# Nanobody design against a Herpetosiphon Rieske protein

This site on the Rieske (2Fe-2S) domain protein from Herpetosiphon mixes hydrophobic strand residues with several acidic side chains. A binder has to cover the nonpolar surface while leaving the carboxylates and exposed backbone either solvated or paired. A structural model supplies all the poses and outcomes here, so they are plausible predictions that no experiment has checked.

Target sequence: MSFHVVATLHDLADTPAIQIDFAGEQVGIFRCGTQYFATSNICTHAYAELHEGELDVDDCTIECPLHGARFDLASGRPRSLPATEPLKVYSLKIEGDQILLEA

Starting nanobody (VHH): EVQLVESGGGLVQAGGSLRLSCAASGFPFEYWSMGWYRQAPGKQRVVVASITASGRTNYPDSVKGRFTISRDNAKNTVYLQMNSLKPEDTAVYYCAKIISIAGGKKDHWGQGTQVTVSS

A model of the two together, with the target as the first chain:
């Protein structure tokens, strides 16, 4: 398993969330203040792309745009119904201006 | 630095075909969704094809069945095959690195290539 450069900090300069494909899955990368998180981009309740949802910078949660389920970005755990299953969380690190994910 | 260079545009008769190419560099292309947008005179730039890194495609109804986006990750190249062209397809076509679907305008864009379809 190794870290791969997938993006730069510039890719999130004017948006708090982006989507890439990594390790065969759709992955969302989220900027919350000075922190960066990577999770599965697909809401566990229904098909919806989480990078399109509302990010709450105060508690670093992402709200699914379809039914409003909220997830903790650090742990992937749902914080509200209708979601009951957690998101997969990816190991992320920053090196210089590069964002890396571990496969 | 992200660079996107479109080619393959030109003048074609209605009913004809063109294939656009986009050479990409400066980013890890294999992880990123790519797209083709077009802008007709006096109109907004709109998406006409998108392709995920894994190869899933999406098209608006106006071009579905006529346009095919494809990618070659080994060559960092995106293609748009345009068949059954109509005068309303006349536009400048732009290759894009898709940052956010909702944001559109934040995508990285090439210089564009002109496609002109005559009746």
């Amino acid at each position: 398993m190794s870290f791969h450069v997938v993006a730069t900090l510039h890719d999130l300069a004017d948006t708090p969330a982006i989507q890439i494909d990594f390790a065969g899955e759709q992955v969302g990368i989220f900027r919350c203040g000075t922190q960066y998180f990577a999770t599965s981009n697909i809401c566990t309740h229904a098909y919806a792309e989480l990078h399109e949802g509302e990010l709450d910078v105060d508690d670093c949660t992402i709200e699914c745009p379809l039914h409003g389920a909220r997830f903790d970005l650090a742990s992937g755990r749902p914080r509200s119904l209708p979601a009951t299953e957690p998101l997969k969380v990816y190991s992320l690190k920053i090196e210089g201006d590069q964002i890396l994910l571990e496969a | 630095e992200v660079q996107l260079v479109e080619s393959g545009g030109g003048l074609v008769q209605a009913g004809g075909s063109l294939r656009l190419s986009c050479a990409a560099s400066g980013f890890p292309f294999e992880y990123w969704s790519m797209g083709w947008y077009r802008q007709a005179p006096g109109k907004q730039r709109v998406v006409v094809a998108s392709i995920t890194a894994s190869g899933r495609t999406n098209y608006p109804d106006s071009v579905k069945g006529r346009f095919t986006i494809s990618r070659d990750n080994a060559k960092n190249t995106v293609y748009l095959q345009m068949n059954s062209l109509k005068p309303e397809d006349t536009a400048v076509y732009y290759c894009a690195k898709i940052i956010s679907i909702a944001g559109g305008k934040k995508d990285h864009w090439g210089q564009g290539t002109q496609v002109t379809v005559s009746s």

Numbering is sequential along each chain and follows no antibody scheme. At the start, the binder's CDR1 lies against the target's strands, CDR2 meets target Asp21, and CDR3 reaches target Asp11, Asp14 and Thr15. Each design makes one change to the binder and is compared with the running best from which it is made.

Design 1. Changing serine 33 to asparagine in CDR1 is predicted to be neutral. The longer amide turns a marginal contact with target Gln19 into a hydrogen bond, but binder Ala53 and Lys106 lose theirs to target Asp21 and Asp14. Gain and losses may cancel, and serine stays.

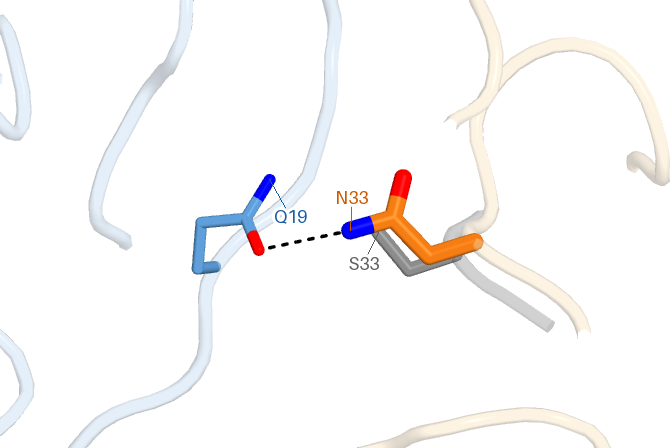
Serine 33 to asparagine beside target Gln19, with the old side chain gray, the new one orange and target residues blue. In every panel, a dashed line is a polar contact in that particular model; only those that persist from model to model count as bonds in the text.

Design 2. Isoleucine 101 to tyrosine in CDR3 leaves the ranking about level. Isoleucine only grazes target Glu49, His51 and Glu52, and tyrosine grazes His51 alone. The ring apparently finds nothing to settle against and is not kept.

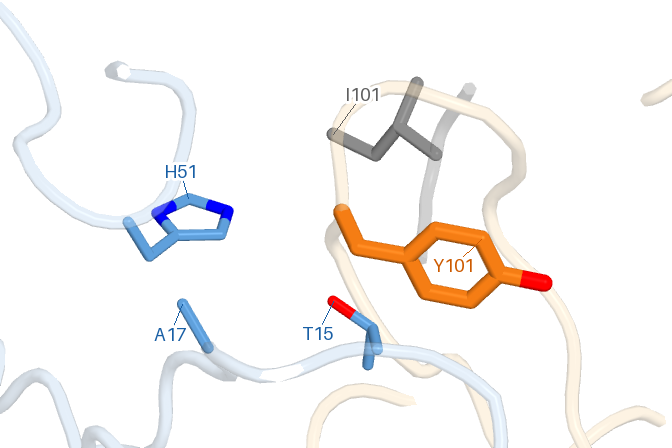
Isoleucine 101 to tyrosine near target Thr15, Ala17 and His51, with the old binder overlaid on the new pose.

Design 3. With aspartate 107 to valine in CDR3, the design ranks higher and becomes the running best. Neither side chain holds a contact with the target, so the effect seems indirect, perhaps through loop shape or less negative charge near an acidic surface. Binder Ser100 gains a main-chain hydrogen bond with target Gln19 and packing against His51, and binder Pro28 reaches target Val5. Binder Ser54 and Lys106 give up hydrogen bonds.

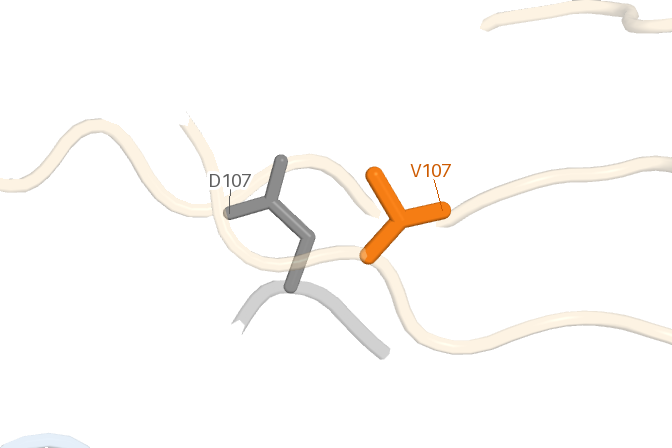
Aspartate 107 to valine, with no target residue near enough to draw.

Design 4. Proline 28 to aspartate in CDR1 is predicted to be strongly deleterious. Proline rests on the target's strand residues Val5 and Val6, whereas the aspartate variant cannot be placed reliably. A charge probably suits this nonpolar spot poorly, and the loop also loses proline's backbone restraint.

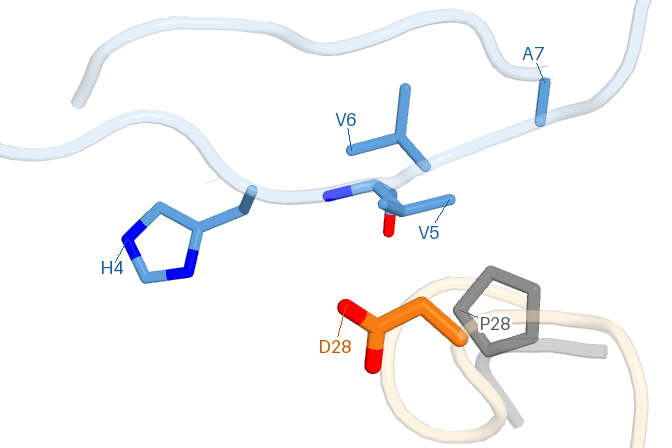
Proline 28 to aspartate, with target His4, Val5, Val6 and Ala7.

Design 5. Changing proline 28 to asparagine lowers predicted affinity. A hydrogen bond to the backbone of target Val5 replaces the packing against Val5 and Val6, and apparently does not make up for it. Proline stays.

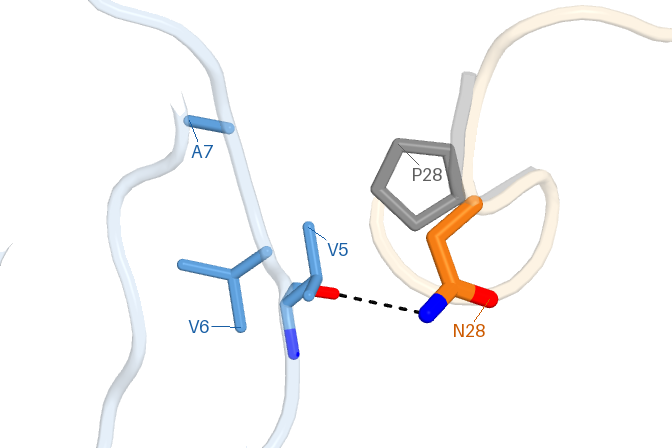
Proline 28 to asparagine, with target Val5, Val6 and Ala7.

Design 6. Tyrosine 31 to isoleucine in CDR1 ranks far lower. Tyrosine lies against target Val6 and Phe22 while its backbone pairs with that of Asp21. Isoleucine keeps only Val6, and binder Trp32 and Ala53 lose contacts with target Ile18 and Asp21. The shorter, branched side chain seems unable to span the patch, and new contacts from CDR3 to target His10 and Asp11 do not compensate.

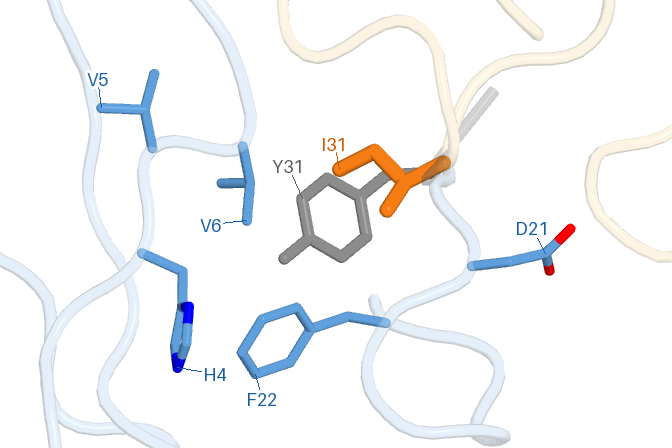
Tyrosine 31 to isoleucine, with target Val6, Asp21, Phe22 and their neighbours.

Design 7. Isoleucine 101 to valine makes little difference in silico. In the running best this residue sits against target Thr15, and valine does the same with one carbon fewer. Binder Ala102 loses its packing against target Glu52 at no evident cost. Isoleucine stays.

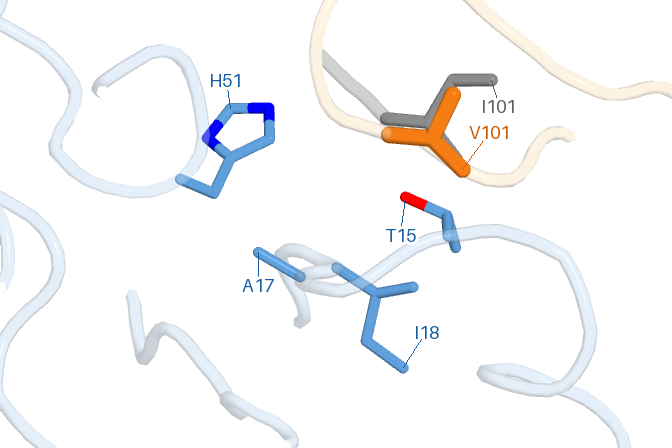
Isoleucine 101 to valine, with target Thr15, Ala17, Ile18 and His51.

Design 8. Glycine 103 to alanine in CDR3 weakens the modelled interaction. Glycine's backbone hydrogen bond to target Glu52 disappears, as do the contacts of binder Ser100 with target Gln19 and His51, and of binder Ile101 with target Thr15. The loop may need a backbone conformation that glycine adopts more easily.

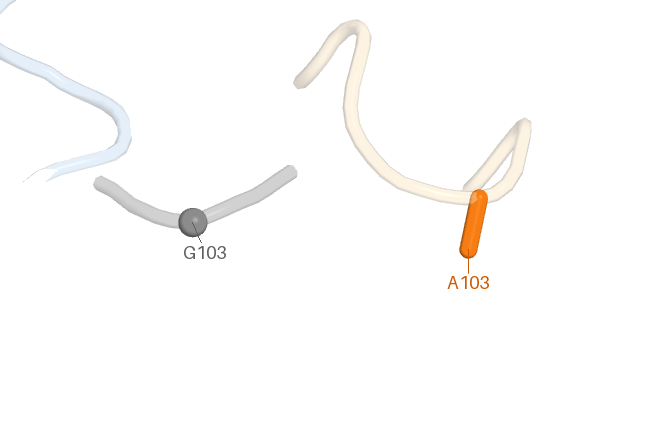
Glycine 103 to alanine, with the old binder overlaid on the new pose and no target residue within drawing range.

Design 9. Lysine 106 to alanine in CDR3 outperforms the running best in silico and is carried forward. The salt bridge to target Asp14 goes, alanine makes no lasting contact, and the pose shifts. Main-chain pairing with target Gln19 passes from binder Ser100 to Ile99, which also meets target Thr15, and binder Ser54 regains its bond to target Asp21. Some packing against target Val5 and His51 is lost. The salt bridge may have held CDR3 in a less favorable register.

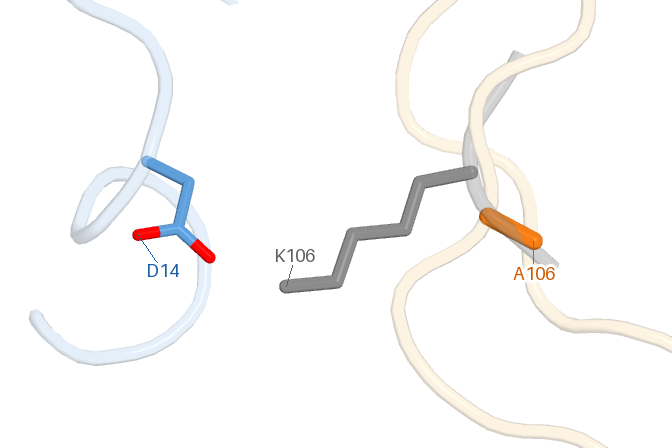
Lysine 106 to alanine, with target Asp14.

Design 10. On changing proline 28 to phenylalanine, predicted affinity falls sharply. The ring covers target Val5, Val6 and Ala7, where proline now meets only Val6. However, binder Ile99 and Ser100 lose hydrogen bonds to target Gln19 and His51, which suggests that bulk here unseats CDR3.

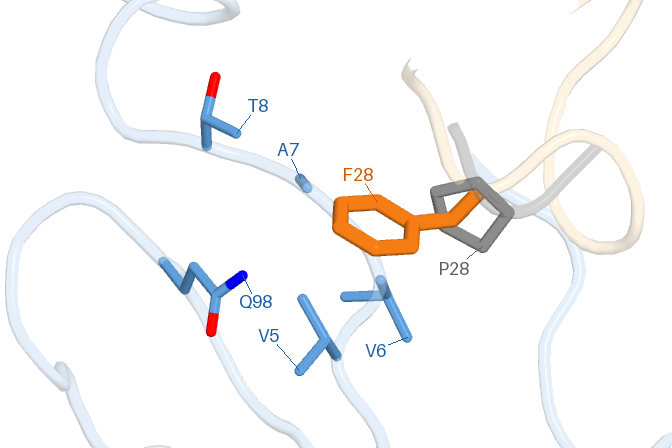
Proline 28 to phenylalanine, with target Val5, Val6, Ala7, Thr8 and Gln98.

Design 11. Tryptophan 32 to valine in CDR1 underperforms in silico by a wide margin. Tryptophan hydrogen-bonds to the backbone of target Val6 and fits against Ala7, Asp11, Ile18 and Ile20. With valine, no dependable binding arrangement emerges, probably because it offers neither the indole's broad surface nor its NH donor.

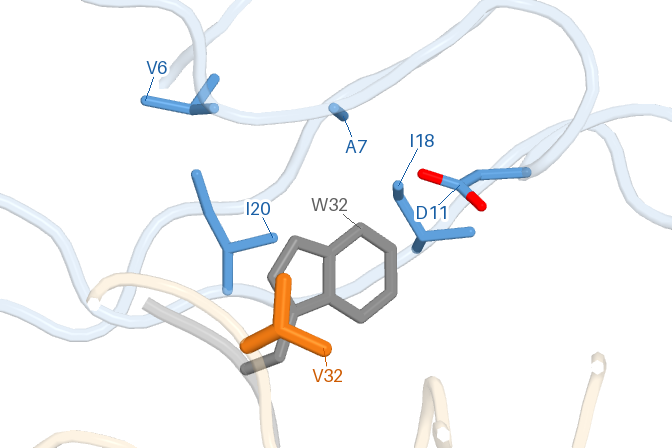
Tryptophan 32 to valine, with target Val6, Ala7, Asp11, Ile18 and Ile20.

Design 12. With tyrosine 31 to glycine, the modelled interaction gets much weaker. The ring that spans target Val6 and Phe22 is gone, and the binder's placement becomes uncertain. Glycine could in principle still pair with the backbone of target Asp21, so the ring probably helps hold this segment in place.

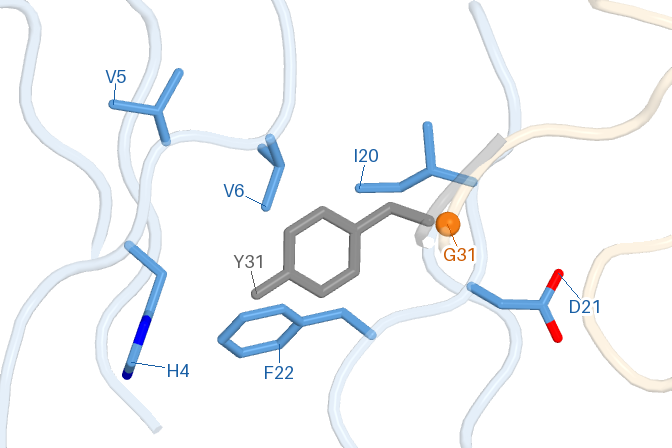
Tyrosine 31 to glycine, with target His4 to Val6 and Ile20 to Phe22.

Design 13. Proline 28 to methionine ranks far below the running best. Packing moves from target Val6 to Val5. That small difference hardly explains so large a drop, but hydrophobicity alone appears insufficient at this position.

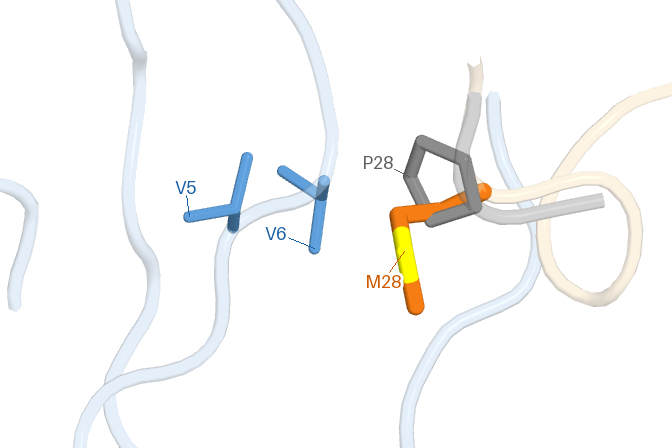
Proline 28 to methionine, with target Val5 and Val6.

Design 14. Proline 28 to lysine is predicted to be deleterious. The flexible, charged side chain gives up target Val6 and merely brushes Val5. Binder Ile101 and Gly103 gain backbone hydrogen bonds to target Gln19 and Glu52, seemingly too little to offset the loss of proline.

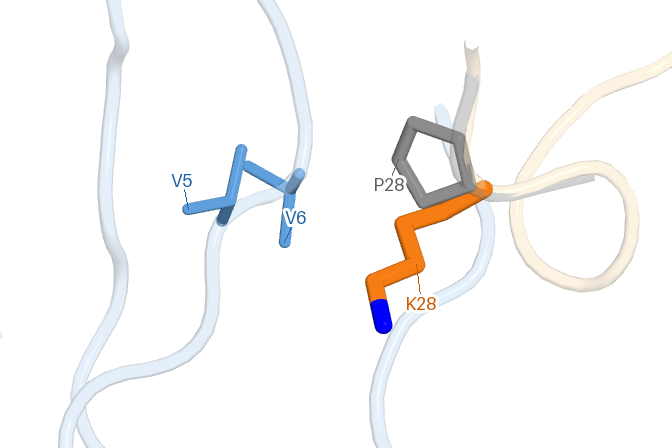
Proline 28 to lysine, with target Val5 and Val6.

Design 15. Serine 100 to threonine in CDR3 brings a large fall in predicted affinity. Serine hydrogen-bonds to the target's helical residues His51 and Glu52. Threonine keeps a hydroxyl yet scarcely reaches either, and binder Ile99 loses its main-chain pairing with target Gln19. The added methyl probably crowds the loop or turns the hydroxyl away.

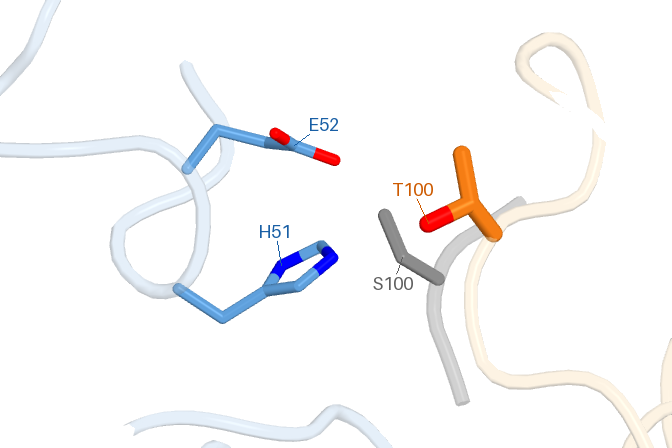
Serine 100 to threonine, with target His51 and Glu52.

Design 16. Tyrosine 31 to glutamine is predicted to be highly deleterious. The tyrosine's contacts with target Val6, Asp21 and Phe22 give way to a pose too uncertain to interpret. As with isoleucine and glycine, the missing aromatic face is the likely cause.

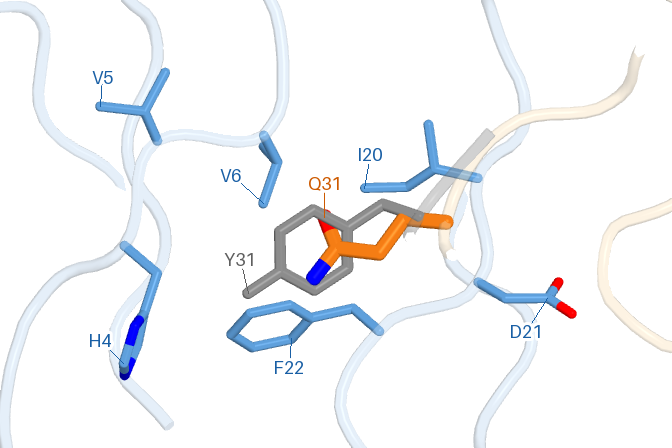
Tyrosine 31 to glutamine, with target His4 to Val6 and Ile20 to Phe22.

Design 17. Threonine 52 to histidine in CDR2 is predicted to be beneficial and enters the running best. Threonine lightly touches target Asp21, and histidine skims Gln19, Asp21 and Gln26. Binder Ile101 and Gly103 gain backbone hydrogen bonds to target Gln19 and Glu52, while binder Ser54 and Ile99 lose contacts with target Asp21 and Thr15. Histidine's own contacts are slight, so the benefit may come from reseating CDR3.

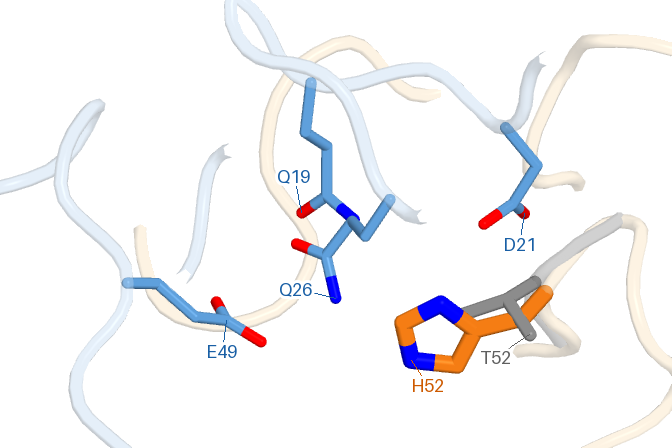
Threonine 52 to histidine, with target Gln19, Asp21, Gln26 and Glu49.

Design 18. Proline 28 to threonine ranks lower and is not kept. Like asparagine, threonine trades packing against target Val6 for a hydrogen bond to the backbone of Val5. Proline's compact, rigid ring again seems to be worth more.

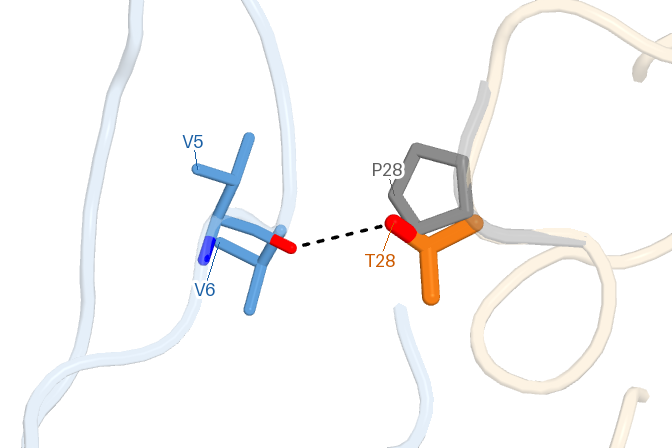
Proline 28 to threonine, with target Val5 and Val6.

The best overall is design 17, which combines aspartate 107 to valine, lysine 106 to alanine and threonine 52 to histidine. It ranks far above the start, and its interface is predicted with confidence.

Final sequence: EVQLVESGGGLVQAGGSLRLSCAASGFPFEYWSMGWYRQAPGKQRVVVASIHASGRTNYPDSVKGRFTISRDNAKNTVYLQMNSLKPEDTAVYYCAKIISIAGGKAVHWGQGTQVTVSS

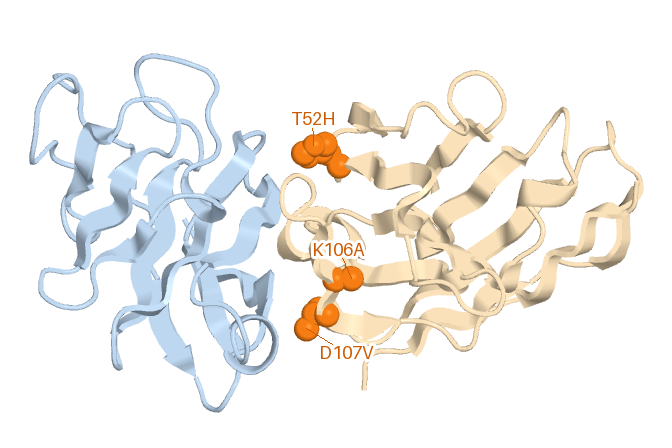
The whole final complex, with the target pale blue, the binder pale orange and the side chains that differ from the start as orange spheres.

The predictions favor a binder anchored by CDR1 on the target's hydrophobic strands: Pro28 against target Val6, Tyr31 across target Val6 and Phe22, and Trp32 against target Ala7, Asp11, Ile18 and Ile20. Around that core they favor precise polar contacts from CDR3. The backbones of binder Ile99 and Ile101 bond to target Gln19, a small, unbranched Ser100 reaches target His51 and Glu52, and a flexible Gly103 also bonds to Glu52. In the final model, binder Ala53 meets target Asp21, and binder Arg56 and Lys97 form salt bridges with target Glu49 and Asp11, though none of these three positions is tested.

The predictions also prefer histidine at binder position 52, alanine at 106 and valine at 107, all apparently acting indirectly, and they tolerate the changes tried at 33 and 101. They argue against replacing Pro28, removing either aromatic anchor, or adding even a methyl at 100 or 103. An extra hydrogen bond, salt bridge or packing contact is not expected to help if it disturbs the rest of the interface.